Side-chain changes in a minibinder against a Bacillaceae tail assembly chaperone

Target, a tail assembly chaperone from Bacillaceae: MVVINLDRPRILRFGHKALKLMTTLTGKDFNNFEIDNANFEDLEKIMYCGLLYDAKENNETLKLEDMEDLLDEADTYTEIMEKMQLALDAAFGQMAADQKNLQRIVDQKKKK

Starting minibinder: SNKAEEIEEKLKEAEGYAKEEPGIKSSIKSLISIIKLVIALAKKDDDNKDEIMLLLFMIKFRLYITLYLAKNETLKNKVVDLIDLVDEVAAEN

In silico complex, binder last:
């Protein structure tokens, strides 16, 4: 469980649903997606998706427009990036645990 | 395409430059696992395009985080090249 300290400790979690929402919400094709010092908008959208689980568990309505002020509560930009890395590692760890099932499906299709 | 396999090779090379940054090295190992899954899914005639795009987006996102956190300049340059390759694979998908 990855926790990021903002206005309160919040769970940062990228389930499959959050990852899919992330691609839709950015509204950009793949080549236009980037994270850098000059483009915090995509960071805000990504973090919004990762914090929706916590908001739901706490009966809160989290709005994308609130993300700028919410992320300003973090100690540093580096902490946000480190927590995202940890949360994405956890998300892939779940997908990798199912890698055996995905590979079995792929292997079944190969036998044509 | 062979570009996804090139990404795997370049990630393994980049791992060598992360020896003094254990968090970065661990992240690169995770990226290698993700690209291997992309390669496996891409070898089938199935409609796996949506799953492949999600995995490529996850790889690109993590490469940007790595670029921000990494301190070794050679590693940073390799990550920039990797991001370009990921964009090429996504365009082919």
């Amino acid at each position: 469980m990855v926790v990021i300290n903002l206005d309160r400790p919040r769970i940062l979690r990228f389930g499959h649903k959050a990852l899919k929402l992330m691609t839709t919400l950015t509204g950009k094709d793949f080549n236009n997606f980037e994270i850098d010092n000059a483009n915090f908008e995509d960071l805000e959208k990504i973090m919004y998706c990762g914090l929706l689980y916590d908001a739901k568990e706490n009966n809160e309505t989290l709005k994308l427009e609130d993300m700028e002020d919410l992320l300003d509560e973090a100690d540093t930009y580096t902490e946000i990036m480190e927590k995202m890395q940890l949360a994405l590692d956890a998300a892939f760890g779940q997908m990798a645990a199912d890698q055996k099932n995905l590979q079995r499906i792929v292997d079944q299709k190969k036998k044509k | 395409s062979n570009k996804a396999e090139e990404i795997e090779e370049k990630l393994k090379e980049a791992e060598g430059y992360a020896k003094e940054e254990p968090g970065i090295k661990s992240s690169i190992k995770s990226l290698i696992s993700i690209i291997k899954l992309v390669i496996a899914l891409a070898k089938k005639d199935d409609d796996n395009k949506d799953e492949i795009m999600l995995l490529l987006f996850m790889i690109k996102f993590r490469l940007y985080i790595t670029l921000y956190l990494a301190k070794n300049e050679t590693l940073k340059n390799k990550v920039v090249d990797l991001i370009d390759l990921v964009d090429e694979v996504a365009a082919e998908n």

All structures here are computed, and every verdict on binding is derived from their modelled interfaces rather than measured.

1. K44S shortens a binder loop lysine that has no lasting contact with the target. The change is predicted to be neutral. Serine makes no lasting contact either, and despite small shifts elsewhere, the starting sequence remains the running best.

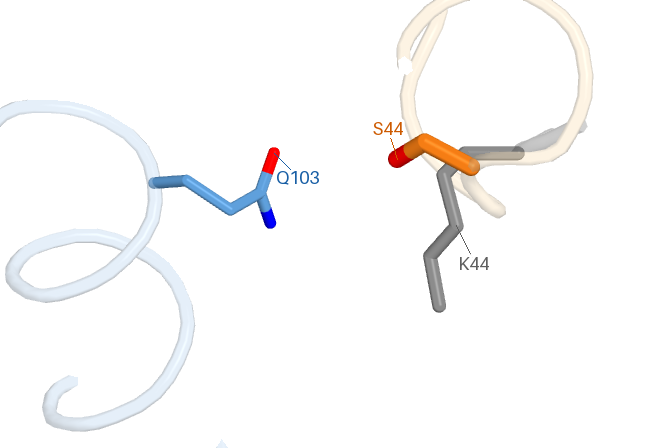
K44S near target Gln103, with the old binder overlaid on the new pose (old side chain gray, new orange, target residues blue). These views use one predicted model apiece and draw its polar contacts as dashes; the text follows the consensus of the predictions, so the two can differ.

2. S30I replaces a serine in binder helix 2 that only grazes target Asp89 and Phe92. The modelled interaction gets stronger, and this design becomes the running best. Ile30 rests against both residues, probably covering the aromatic ring better than a small polar side chain can. Binder Arg62 also gains a hydrogen bond to target Gln85.

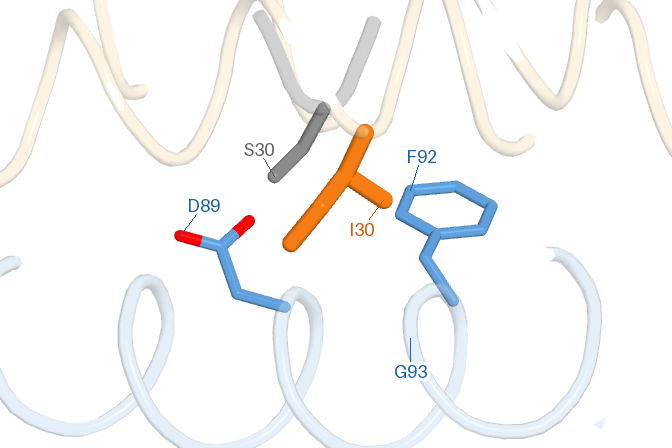
S30I with target Asp89, Phe92 and Gly93.

3. Y64E removes a ring in binder helix 3 that lies along target loop residues Phe33, Glu34 and Ile35. Predicted binding is about the same, and the change is set aside. Glutamate retains only the Ile35 contact, so the ring appears dispensable.

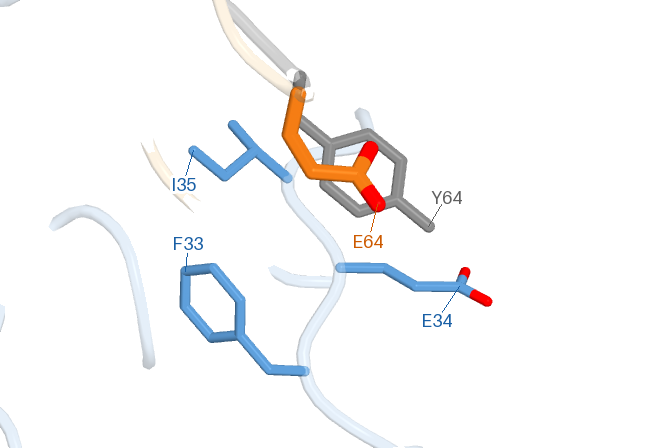
Y64E with target Phe33, Glu34 and Ile35.

4. L41F enlarges a helix 2 leucine that stays clear of the target. The calculation shows no real preference. Phenylalanine also fails to engage the target, and leucine is retained.

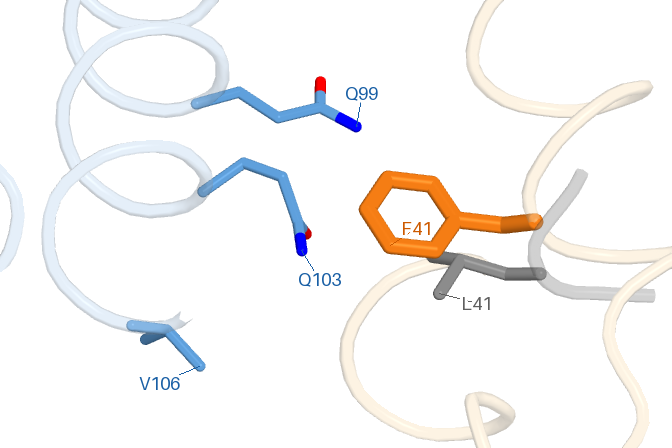
L41F with target Gln99, Gln103 and Val106.

5. M58A trims a helix 3 methionine that touches target Leu19, Phe92 and Met95. The design is predicted to bind more tightly and is carried forward. Ala58 touches only Phe92, so added contact cannot explain the gain; a small side chain may let the helix settle more easily against the target.

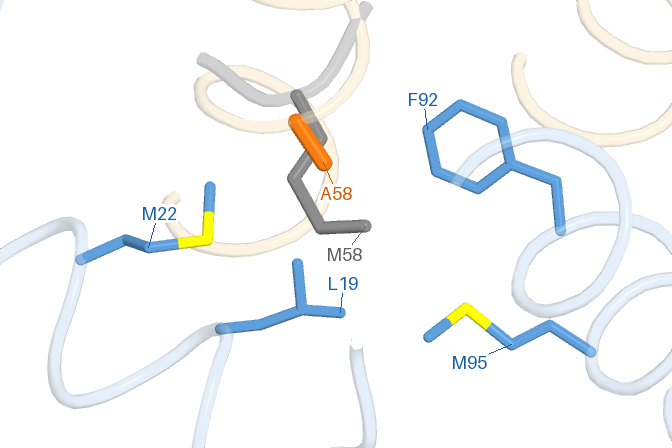
M58A with target Leu19, Met22, Phe92 and Met95.

6. A40L adds bulk at a helix 2 position with no persistent target contact. The modelled interface deteriorates, so alanine stays. The binder adopts another pose, although Leu40 makes no persistent contact itself, and the contacts leave the cause unexplained.

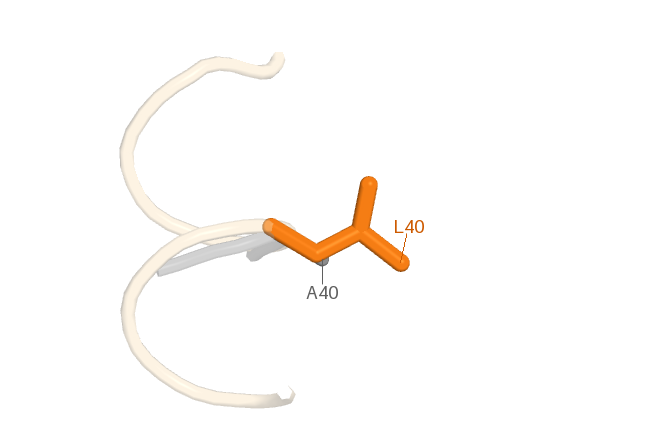
A40L, with the old binder overlaid on the new pose and no target residue close enough to show.

7. L37I exchanges a helix 2 leucine lying against target Gln99 for its isomer. The predicted effect is neutral, leaving the running best in place. Isoleucine meets the same glutamine, which suggests that either branching pattern fits.

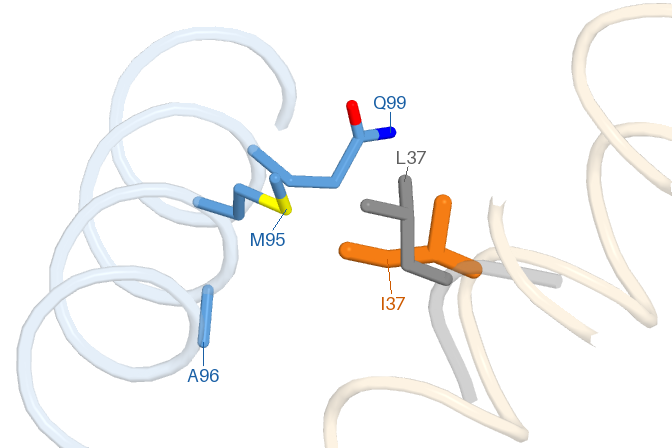
L37I with target Met95, Ala96 and Gln99.

8. F61L alters a helix 3 residue seated among target Phe14, Met22, Phe33, Ile35, Ile46, Met84 and Leu88. The calculation favors the change, which joins the running best. Leu61 keeps the contacts with Phe33, Ile35, Ile46 and Leu88. This hydrophobic pocket may accommodate a smaller, aliphatic side chain more comfortably than a rigid ring.

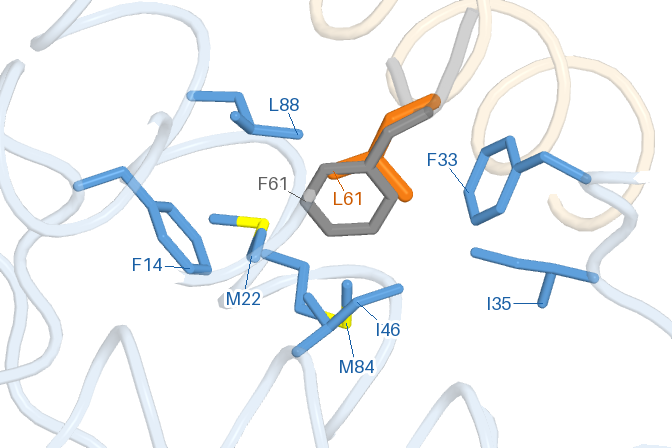
F61L among target Phe14, Met22, Phe33, Ile35, Ile46, Met84 and Leu88.

9. I34K puts a positive charge where a helix 2 isoleucine meets target Phe92. The design is predicted to bind far more weakly and is dropped. In an altered pose, Lys34 forms a salt bridge with target Glu34. Burying a charge beside Phe92 is probably costly enough to unsettle the original arrangement.

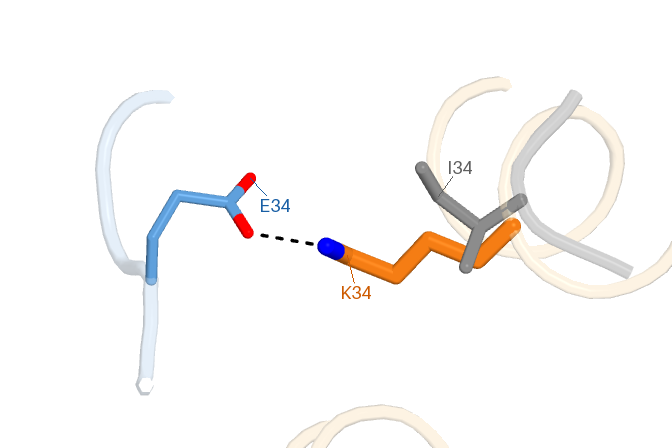
I34K with target Glu34, the old binder overlaid on the new pose.

10. V79I lengthens a valine in binder helix 4 that lies outside the interface. The modelled interaction is essentially unchanged. Isoleucine likewise stays off the target and is not adopted.

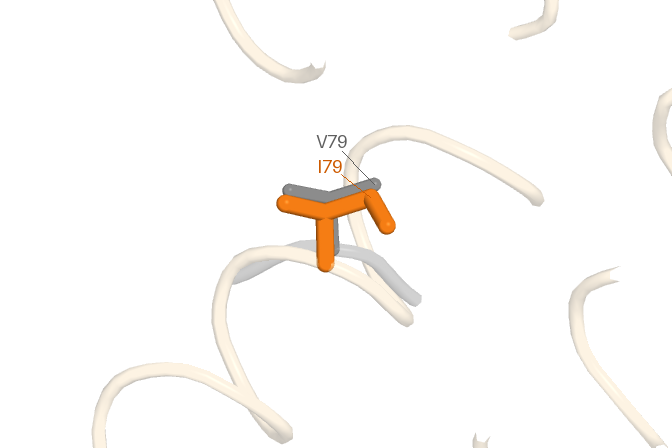
V79I, with no target residue near enough to draw.

11. L69H replaces a helix 3 leucine that contacts target Met81, Glu82 and Gln85. The calculation strongly disfavors it, and leucine is kept. The pose changes, bringing His69 against target Thr23 instead. A polar ring plausibly suits the methionine and the neighbouring side-chain stems less well than leucine does.

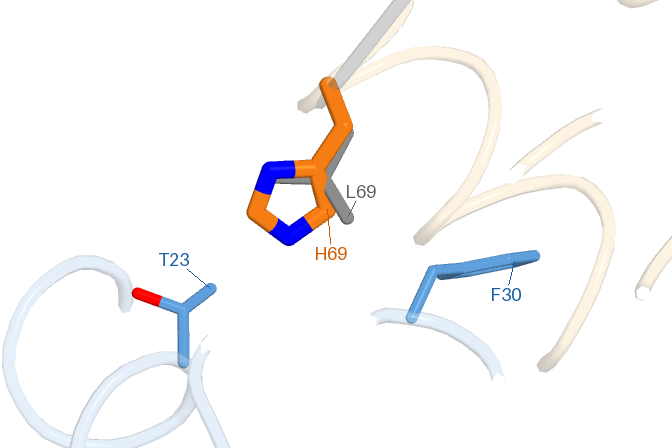
L69H with target Thr23 and Phe30, the old binder overlaid on the new pose.

12. S27L+I30S+R62M+L69Q changes binder helices 2 and 3 together. Ser27 hydrogen-bonds to target Asp89, Ile30 covers Asp89 and Phe92, and Leu69 meets Met81, Glu82 and Gln85. Arg62 forms a salt bridge with Asp89 and a hydrogen bond with Gln85, and touches Leu88 and Phe92. The modelled interface deteriorates sharply, so the set is discarded. Leu27 now touches Gln85, Ser30 hydrogen-bonds to Asp89, Met62 keeps only Leu88 and Phe92, and Gln69 only Met81. Binder Tyr68 also loses its hydrogen bond to target Thr78. The missing salt bridge and reduced hydrophobic cover may both matter, although only position 30 has been compared alone, with isoleucine favored.

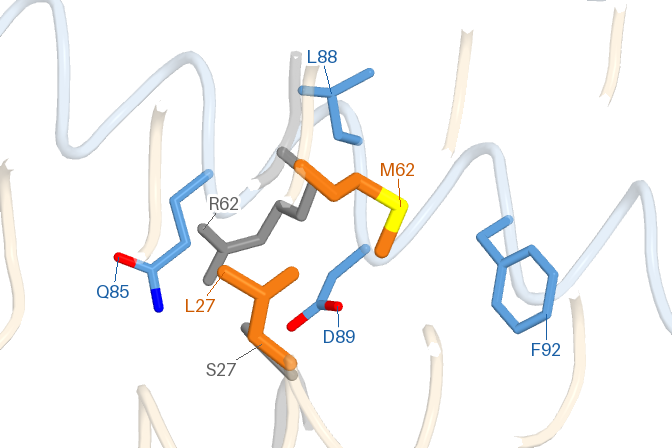
R62M and S27L with target Gln85, Leu88, Asp89 and Phe92.

13. A58Y places a large ring where the binder's alanine now touches target Leu19 and Phe92. The change is predicted to be highly deleterious and is not kept. Tyr58 additionally reaches Leu88 and Met95 and hydrogen-bonds to the Leu88 backbone, but binder Ser27 loses its bond to target Asp89, and binder Leu61 its contact with target Ile35. Together with M58A, this suggests that bulk here interferes with the fit of neighbouring residues.

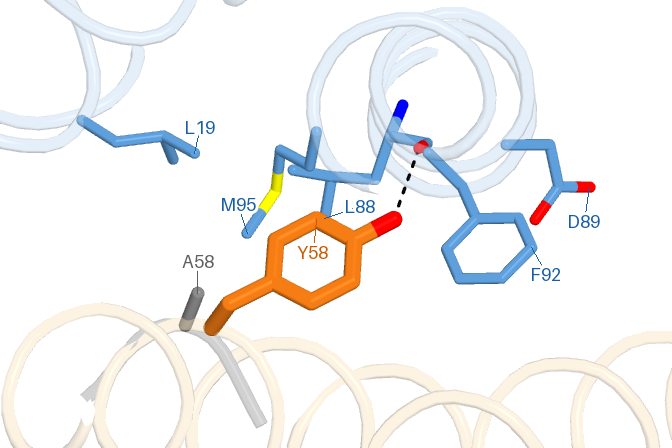
A58Y with target Leu19, Leu88, Asp89, Phe92 and Met95.

14. I34L+L54F+Y64E+T66A again spans both helices. Binder Ile34 touches target Phe92, Leu54 meets His16, Leu19 and Lys20, Tyr64 lies on Phe33 and Glu34, and Thr66 has no regular contact. The modelled interface improves, giving a new running best. Leu34 extends to Met95, Phe54 contacts Leu19, Thr23 and Met95, and Glu64 adds a hydrogen bond to the Ile35 backbone, while Ala66 stays clear. Fuller hydrophobic cover of Met95 is a plausible reason, but no single change can be credited, and Y64E alone was neutral in an earlier background.

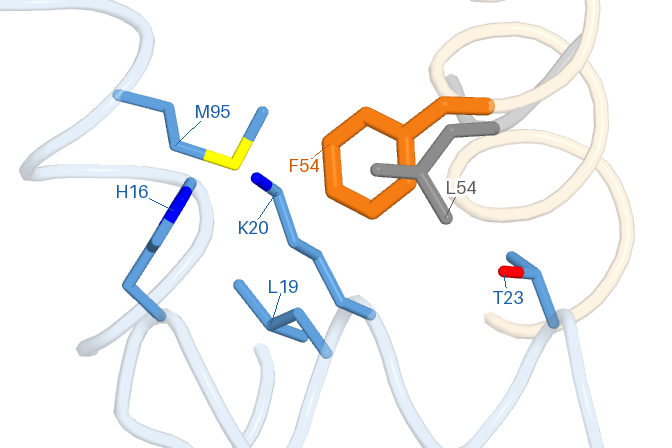
L54F with target His16, Leu19, Lys20, Thr23 and Met95.

15. N48D introduces a charge at a binder loop position without sustained target contact. Predicted binding hardly moves, and the running best stands. Aspartate finds no sustained partner either.

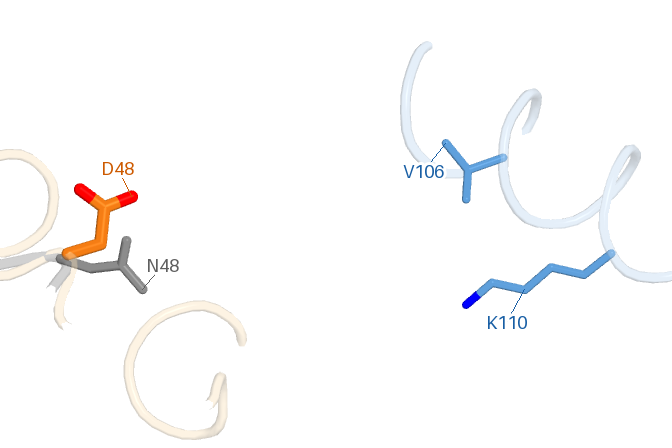
N48D with target Val106 and Lys110.

16. L34Q+K44I+L55E+R62Q alters the two helices and a loop. Binder Leu34 touches target Phe92 and Met95, Lys44 brushes Gln103, Leu55 rests on Met95, and Arg62 bonds to Gln85 and Asp89. The modelled interaction gets weaker, and the changes are dropped. Ile44 reaches Val106, but Gln34 keeps only Phe92, Glu55 scarcely meets Met95 or Gln99, and Gln62 trades the Asp89 salt bridge for a hydrogen bond. Exposure of Met95 and loss of the charge pair are likely contributors, though their effects cannot be separated.

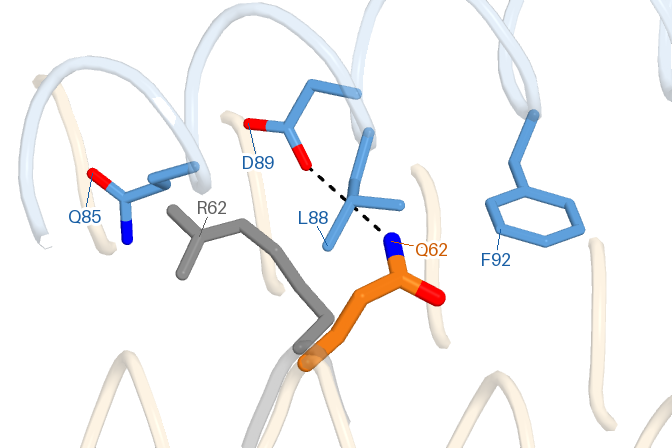
R62Q with target Gln85, Leu88, Asp89 and Phe92.

The best design overall is design 14, carrying S30I+I34L+L54F+M58A+F61L+Y64E+T66A. It has a confidently modelled interface and is predicted to bind far more tightly than the starting minibinder.

Final sequence: SNKAEEIEEKLKEAEGYAKEEPGIKSSIKILISLIKLVIALAKKDDDNKDEIMFLLFAIKLRLEIALYLAKNETLKNKVVDLIDLVDEVAAEN

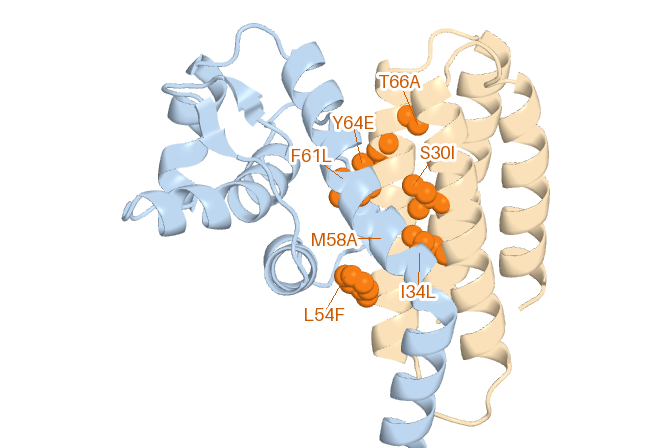
The final complex, with the target pale blue, the binder pale orange and side chains that differ from the start as orange spheres.

The predictions favor a largely hydrophobic interface centred on binder helix 3. Binder Phe57 and Leu61 occupy the region around target Met22, Phe33 and Ile46, while Ile30, Leu34, Phe54 and Leu55 together cover target Phe92 and Met95. Binder Ile65, Tyr68 and Leu69 surround target Met81. Fit appears to matter more than size, since alanine is preferred to methionine or tyrosine at position 58, and leucine to phenylalanine at 61.

The favored designs also keep polar partners for the target: binder Ser27 and Arg62 for Asp89, Tyr68 for Thr78, and Lys60 for the backbone of Phe30 and Phe33. Positions 57, 60, 65 and 68 were never varied, and 27, 54, 55 and 62 only in combinations, so their exact needs are less certain. The calculation is indifferent to the single changes tried at binder positions 37, 41, 44, 48, 64 and 79. It disfavors lysine at 34, histidine at 69, added bulk at 40 or 58, and combinations that remove the Arg62 salt bridge while making hydrophobic contact positions polar.